Antibody Substitutions at a Mixed Greasy and Charged Site on a Doc-Family Toxin

The site examined here poses a problem of mixed chemistry. Its helices present leucine, isoleucine, valine, phenylalanine and alanine side chains, which favor greasy contacts, but arginines, lysines and acidic residues lie among them. A binder must cover the first group without leaving the second poorly matched. The target is a death-on-curing (Doc) family toxin from Gemmata sp. JC673, and the binder is an antibody Fv with a heavy and a light chain. Every structure and every outcome described below was computed, not measured, so whether any of these designs really binds is unknown.

Target sequence: MTFLTVEQILEIHTEVIRLHGGDPAVHDHGLIESAAYQPQATFDGRYLNPTLPDMASALGFSLTSNHGFKDGNKRIGFTAMDVFLRLNGYKVEADVDDAERVALAVAAHQMNRNDFTEWVRAHIVPLTTE

Starting design: VH: EVQLVESGGGLVQPGGSLRLSCAASGFTLSSYWMHWVRQAPGKGLEWVAYIRTSTSGISYADSVKGRFTISADTSKNTAYLQMNSLRAEDTAVYYCARDEAGTLVLSSKFYWGQGTLVTVSS VL: DIQMTQSPSSLSASVGDRVTITCRASQSILIFLAWYQQKPGKAPKLLIYSFDTLESGVPSRFSGSRSGTDFTLTISSLQPEDFATYYCQQSFIGPTTFGQGTKVEIK

This is the structural model for those sequences.
Amino acid sequence: MTFLTVEQILEIHTEVIRLHGGDPAVHDHGLIESAAYQPQATFDGRYLNPTLPDMASALGFSLTSNHGFKDGNKRIGFTAMDVFLRLNGYKVEADVDDAERVALAVAAHQMNRNDFTEWVRAHIVPLTTE
Amino acid sequence: EVQLVESGGGLVQPGGSLRLSCAASGFTLSSYWMHWVRQAPGKGLEWVAYIRTSTSGISYADSVKGRFTISADTSKNTAYLQMNSLRAEDTAVYYCARDEAGTLVLSSKFYWGQGTLVTVSS
Amino acid sequence: DIQMTQSPSSLSASVGDRVTITCRASQSILIFLAWYQQKPGKAPKLLIYSFDTLESGVPSRFSGSRSGTDFTLTISSLQPEDFATYYCQQSFIGPTTFGQGTKVEIK
């Protein structure tokens, strides 16, 4: 299981801002650290997010909705989630308009964590292998 | 349909100048990073420069700094590469490319023009 | 700057063969690797982005994979139209850089 570091999330965010514009400033570094930790969080020796969709959802939801960055929160949330999944043998496959709708709903606090997790689970597919 | 059409290539002597144009259609140039990439005969691809037309990002490869200038005219939807003090090693096909970004998820990839040949020879 | 090292520089293969091309990044580029095909006198054509995702219209015999900083392009059953030079590209941090290319000759 490969997890993203805070440094990697910051590097991805820099690229998101370079391509899409916006203020690159970090609003609250602690919120970014908290989001990066979610996938690997444990209690009593077990992952709090025990499956790959749960881990991906935790990362994506937290980055999108916690507003640790001044700009680009929904884009970093979904990009980091996609990177995390691809590093672990999966990807998100979804209709573009549906993914945008979900990202906006999460960013606006109009979709809860459980509903977002179910959306991720419904759209995750394995990467193509030989 | 997205298209990039390069023009302005030709034969020039060492020390000379040329201006390349990259006419974009099917999209708004100001919304994207635009690149120049060159390929010497029988050689690989070498990045040359990029510009973001929102005015904050211009960068050059070390091999061309001080000699080449990238610019754009958003009213003509066209990017330019002004090449001065040309050298034999600048002989190449010059491609312009659009840096394609996903709408929500980052997925950087290039869309390429067909290229224009620059030959620097005495 | 991130260096991209391709191997082999050239190969010869027969129609129907499985062909593998490798690209190594000098540092982590996460998933941000693209593969291009270039035929003589033509511009590069995008095959794969995000190391494994086929661009629309690209045949399913092309696939990409990753192990750390090592990336692989595979052609599962080589066709006559696959004669070309293949390039990898990174576009994660700093200026975009390309591998030096791999020429695939059909024999």

Residues are numbered sequentially along each chain. In the starting design, the heavy chain's third loop supplied A101, L104, V105 and L106, which lay against the target's L19, F78, T79 and neighboring residues. The loop's backbone hydrogen-bonded to target H20, R75 and T79, and heavy D99 formed a salt bridge with target R18. On the light chain, L30, I31 and F32 met target V83 and its surroundings, F92 covered target E11 and I12, and the second loop (S50 to T53) sat near target R86 and L127. This was the first working design.

1. The first design combined heavy V105A with light S91R. The predicted effect was strongly negative, and the working design was kept. Heavy V105 had packed against target F78 and D82, whereas A105 made only slight contact with D82. Light S91 had lightly touched target E15, and R91 instead came close to target R18, another positive charge. Heavy L104 and L106 also lost some of their contacts. The smaller side chain and the like charges may both have contributed, and the pair does not separate them.

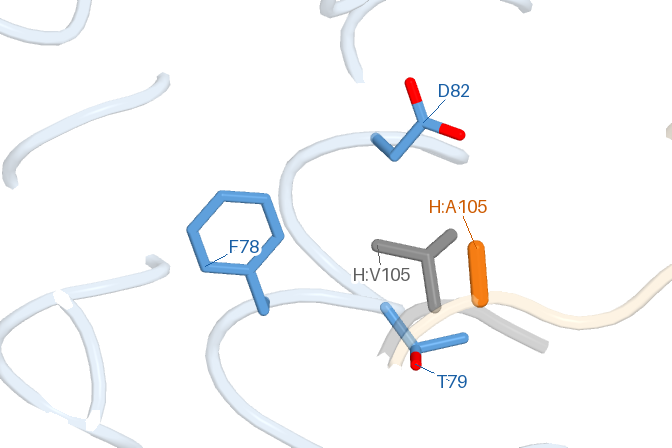
Close-up of heavy V105A near target F78, T79 and D82, with the old side chain in gray, the new one in orange and the target's residues in blue. In every panel, a dashed line is a polar contact in that particular model; the text follows the consensus of the predictions, so the two can differ.

2. Light L30V/I31L altered two neighbors in the first light-chain loop. This design fell far behind the working design in the prediction and was not carried forward. L30 had packed on target Q8, I12 and V83, and I31 on V83, R86 and L87. With both substitutions in place, the model no longer gave a dependable placement of the binder, so the new contacts cannot be read. All four side chains are greasy, so polarity does not explain the drop.

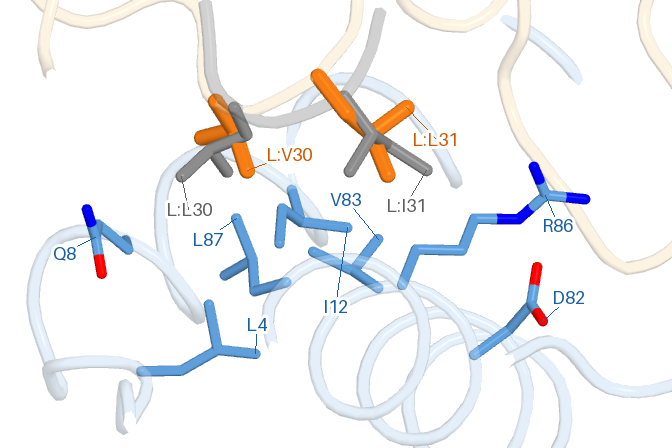
Close-up of light L30V and I31L near target L4, Q8, I12, D82, V83, R86 and L87.

3. Light I31F/S91N was strongly disfavored by the calculation, leaving the working design unchanged. I31 was the residue resting on target V83, R86 and L87, while S91 made only a light contact with target E15. Once again the predicted pose was too uncertain to interpret. Phenylalanine is bulkier than isoleucine and may have fitted poorly, but the accompanying S91N prevents a firm assignment.

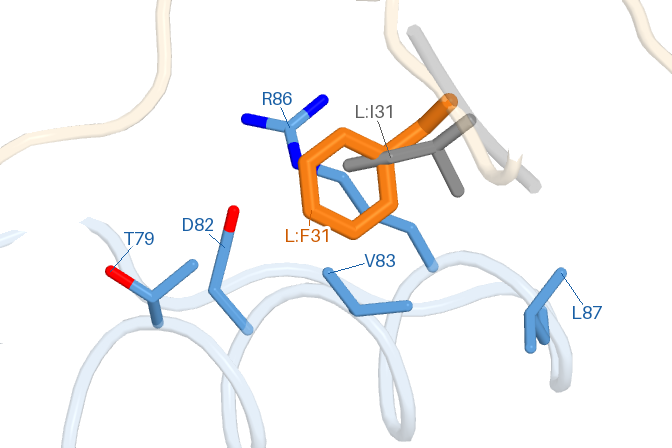
Close-up of light I31F, laid onto the earlier design's pose, near target T79, D82, V83, R86 and L87.

4. Heavy D99A/L104I was expected to leave affinity essentially unchanged, and the working design stayed in place. Alanine at 99 gave up the salt bridge with target R18 and gained no steady contact. I104 still packed on target K74, F78 and A103, exchanging A99 for R75. Elsewhere, the backbone bond from heavy G102 to target H20 disappeared, while A101 and T103 gained packing. Isoleucine and leucine are similar in size and greasiness, which may be why the contacts at 104 largely survived.

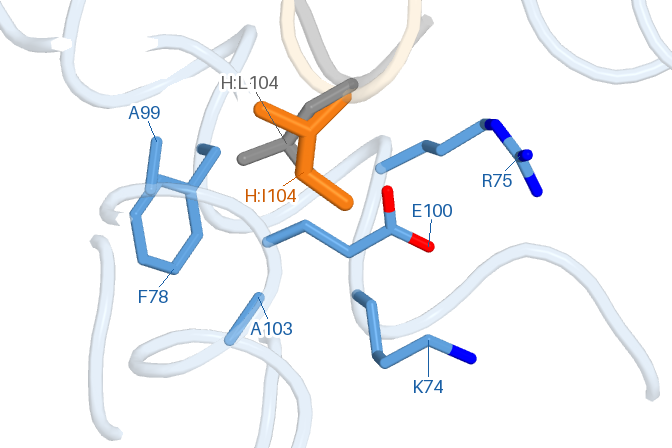
Close-up of heavy L104I near target K74, R75, F78, A99, E100 and A103.

5. Heavy T103S/light I31V came out ahead in the prediction and became the new working design. The listed contacts did not change at either position. S103 kept the backbone hydrogen bond to target R75 that T103 had made, and V31 still packed on target V83, R86 and L87. Both side chains became slightly smaller while keeping their general character. The contacts therefore show that the changes were tolerated, but not why the design improved.

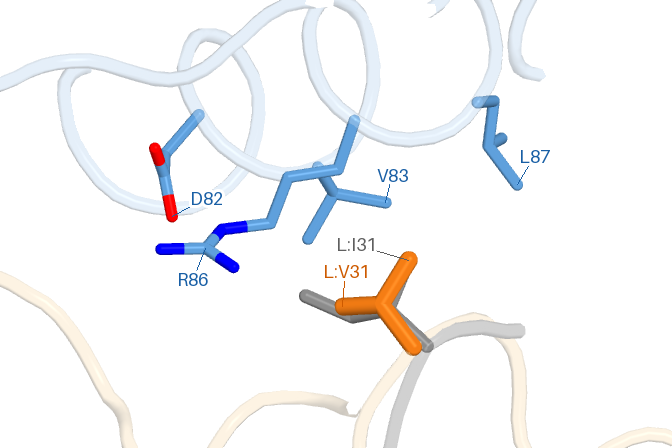
Close-up of light I31V near target D82, V83, R86 and L87.

6. Light T53I/F92G underperformed the working design in silico by a wide margin and was set aside. T53 had hydrogen-bonded to target R86, which I53 only grazed. F92 had packed on target E11 and I12, but G92 has no side chain to cover them and made just a slight contact with E15. Several heavy-chain contacts at 104, 105 and 106 also vanished. The losses fit the removal of a polar group and a large aromatic one, although their shares are unknown.

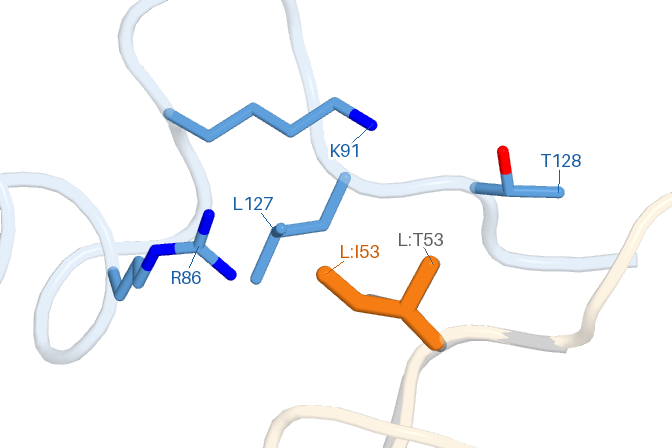
Close-up of light T53I, with the old binder laid onto the new pose, near target R86, K91, L127 and T128.

7. Heavy A101P/V105P placed two prolines in the third heavy-chain loop. It was expected to reduce affinity, so the working design was retained. P101 kept the contact with target L19 and added H20, but P105 lost V105's packing on target F78 and only brushed D82. The backbone bond from S103 to target R75 was also lost, as was L104's contact with K74. Proline's rigidity may have disturbed the loop, and the pairing leaves open which position mattered more.

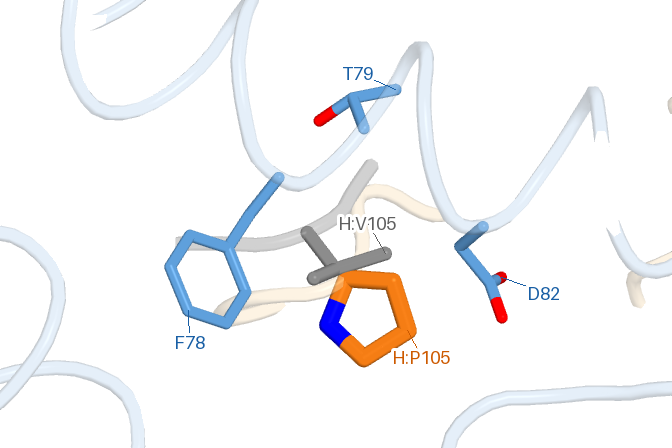
Close-up of heavy V105P near target F78, T79 and D82.

8. Heavy S103P/light L30S had a strongly negative predicted effect, and neither substitution was kept. In the working design, S103 contributed a backbone hydrogen bond to target R75, while L30 packed on target Q8, I12 and V83. The model could not place this variant reliably, so its contacts offer no explanation. Replacing greasy leucine with small, polar serine would be expected to weaken packing, but the proline could equally have been responsible.

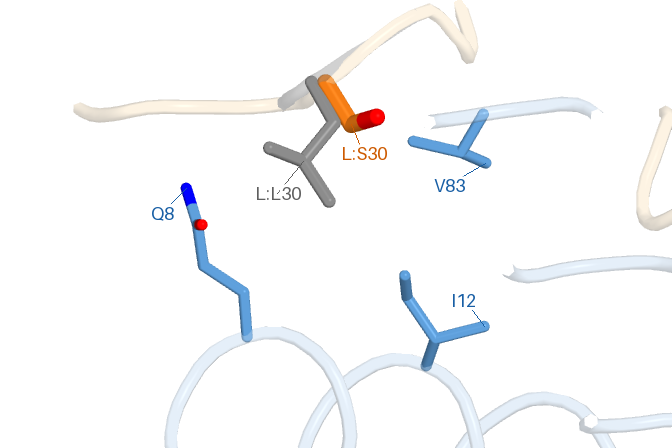
Close-up of light L30S near target Q8, I12 and V83.

9. Heavy L106P/light V31I fell well short of the working design in the calculation, which therefore stood. L106 had packed on target E15, L19 and T79 and made a backbone hydrogen bond to T79. P106 touched only V16 and T79, without that bond. I31 kept its contacts with target V83 and R86 but not L87. Because isoleucine had occupied position 31 in the starting design, the proline is the likelier source of the loss, though it was not tested alone.

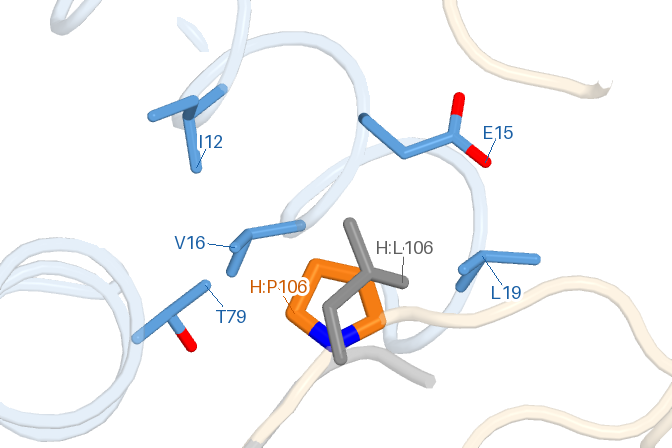
Close-up of heavy L106P near target I12, E15, V16, L19 and T79.

10. Heavy G102Y/L106F was disfavored by the calculation, and the working design did not change. G102 had made a backbone hydrogen bond to target H20, whereas Y102 only skimmed H20 and R75. F106 kept the backbone bond to target T79 and the packing on E15 and L19, but no longer packed on T79. Heavy A101 also lost its contact with L19. The two larger aromatic side chains may have been too bulky for this part of the loop.

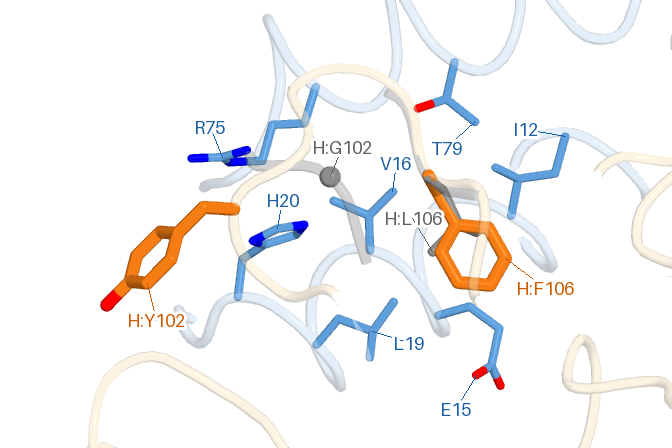
Close-up of heavy G102Y and L106F near target I12, E15, V16, L19, H20, R75 and T79.

11. Light Y49W/F51D was predicted to be much weaker than the working design and was dropped. F51 had packed on target L127, and D51 replaced that contact with a salt bridge to target R86. Y49, a framework residue with a marginal contact to R86, became a tryptophan with no steady contact. Packing by heavy A101, light V31 and light S50 was also reduced. The new charge pairing apparently did not make up for the lost greasy contact and the changes around it.

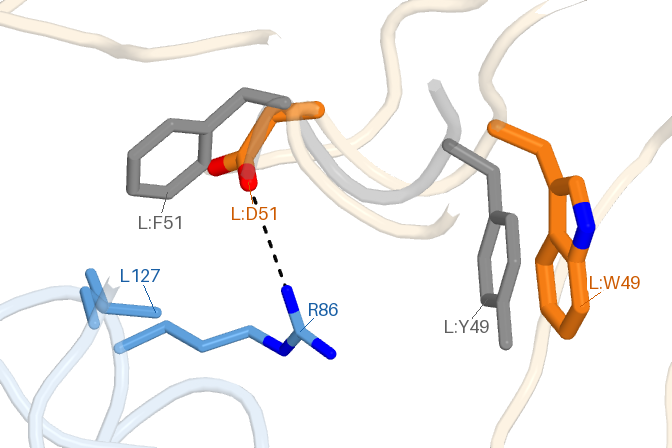
Close-up of light Y49W and F51D near target R86 and L127.

12. Light Y49N/D52N was expected to reduce affinity severely, so the working design remained the reference. D52 had formed a salt bridge with target K91, packed on L127 and T128, and hydrogen-bonded to the backbone of T128. N52 kept only a faint contact with L127. N49 had no steady contact, and the backbone bond from light S50 to target R86 was lost. Asparagine is close to aspartate in size but carries no charge, which plausibly explains the missing salt bridge.

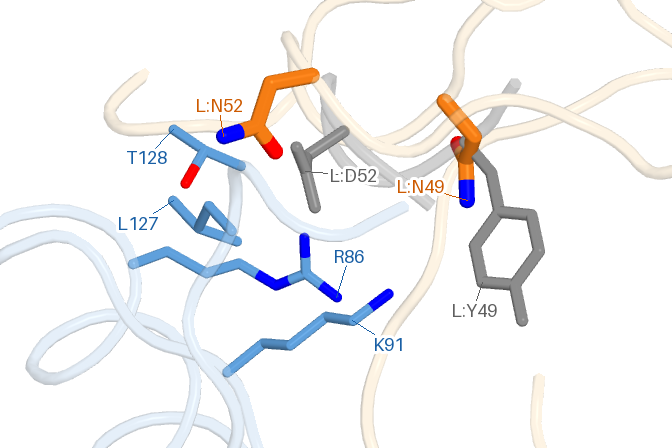
Close-up of light Y49N and D52N near target R86, K91, L127 and T128.

13. Heavy V105S/light F51E trailed the working design by a large predicted margin and was not adopted. S105 gave up V105's packing on target F78 and D82 for a slight contact with L19. E51 packed on target R86 and formed a salt bridge with it, but F51's contact with L127 was gone. Light R66 gained a hydrogen bond to the backbone of R86, while packing by heavy L104 and light V31 shrank. Less greasy contact is a reasonable explanation, shared between two positions.

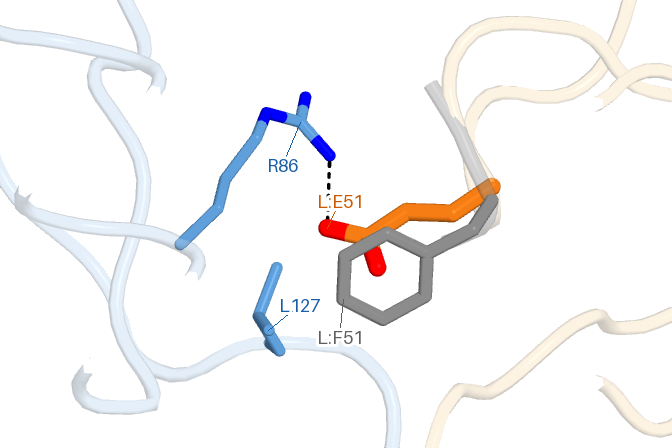
Close-up of light F51E near target R86 and L127.

14. Heavy L104Y/light S50D underperformed strongly in silico, and the working design was left intact. Y104 packed on target K74, R75, F78 and E100 and gained backbone hydrogen bonding with T79, but lost L104's contacts with A99 and A103. D50 only grazed target R86, where S50 had made a backbone hydrogen bond. The salt bridge from light D52 to K91 also disappeared. Tyrosine's larger, more polar side chain may suit the alanines less well, but the second substitution clouds that reading.

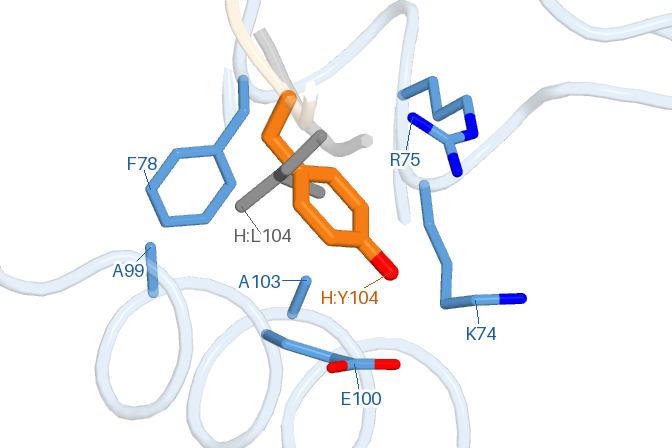
Close-up of heavy L104Y near target K74, R75, F78, A99, E100 and A103.

15. Heavy L106P/light F92A was far less favorable than the working design in the prediction and went no further. P106 still packed on target E15, L19 and T79, but the backbone bond to T79 was absent. A92 replaced F92's packing on target E11 and I12 with a slight touch on E15. Heavy L104 and V105 each lost a contact as well. Alanine is much smaller than phenylalanine, which fits the lost coverage, but the proline may also have contributed.

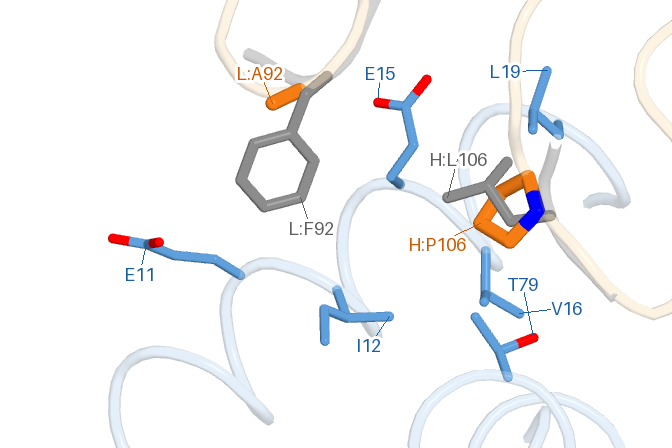
Close-up of heavy L106P and light F92A near target E11, I12, E15, V16, L19 and T79.

16. Heavy A101Y/light T53D outperformed the working design in silico, and both substitutions were adopted. A101 had packed on target L19. Y101 packed on L19 and H20, and its side chain hydrogen-bonded to the backbone of L19. T53 had hydrogen-bonded to target R86, and D53 formed salt bridges with both R86 and K91. Light S50 lost its packing on R86, while heavy L106 and light I93 gained contacts. Added aromatic surface and a negative charge near two positive ones offer a plausible account, without showing which mattered more.

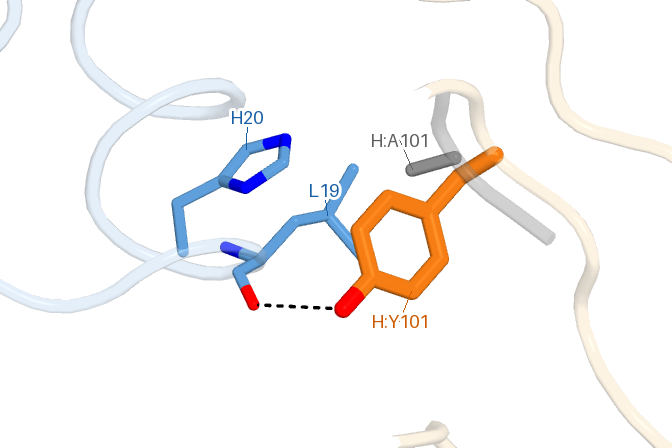
Close-up of heavy A101Y near target L19 and H20.

This last design was the best overall. It carried heavy A101Y and T103S with light I31V and T53D, and it was predicted to be far better than the starting design.

Final design: VH: EVQLVESGGGLVQPGGSLRLSCAASGFTLSSYWMHWVRQAPGKGLEWVAYIRTSTSGISYADSVKGRFTISADTSKNTAYLQMNSLRAEDTAVYYCARDEYGSLVLSSKFYWGQGTLVTVSS VL: DIQMTQSPSSLSASVGDRVTITCRASQSILVFLAWYQQKPGKAPKLLIYSFDDLESGVPSRFSGSRSGTDFTLTISSLQPEDFATYYCQQSFIGPTTFGQGTKVEIK

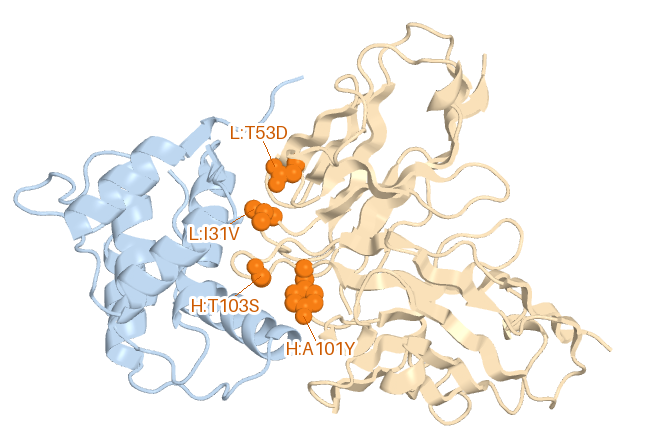
The whole final complex, with the target in pale blue, the binder in pale orange and the side chains that differ from the start shown as orange spheres.

Taken together, the predictions favor a binder that matches each part of this site separately. On the heavy chain, positions 104 to 106 carry the greasy center, facing target F78, L19, T79 and the alanines at 99 and 103. Leucine at 104 served well and isoleucine was tolerated, while the design with tyrosine fell behind. Valine was kept at 105, since the designs with alanine, serine or proline there all lost ground. Leucine was kept at 106, where both designs with proline did poorly and the one with phenylalanine also slipped. At 101, tyrosine appeared in the best design, reaching target L19 and H20. Position 103 accepted threonine or serine, and glycine at 102 kept its backbone bond to H20. The salt bridge from heavy D99 to target R18 seemed dispensable, at least when L104I was also present.

On the light chain, the predictions favor leucine at 30, valine or isoleucine at 31, and a large aromatic at 92 to cover target E11 and I12. Position 91 is best left small, as designs with arginine or asparagine there did badly. Negative charge helps only in the right place. Aspartate at 52 and 53 faced target K91 and R86, but an acid at 51 replaced greasy contact with L127, and one at 50 formed no salt bridge.

The main things to avoid are prolines in the third heavy-chain loop, shortened greasy side chains, and positive charge near target R18. Most substitutions were tested in pairs, so these are leanings for single positions, not isolated effects.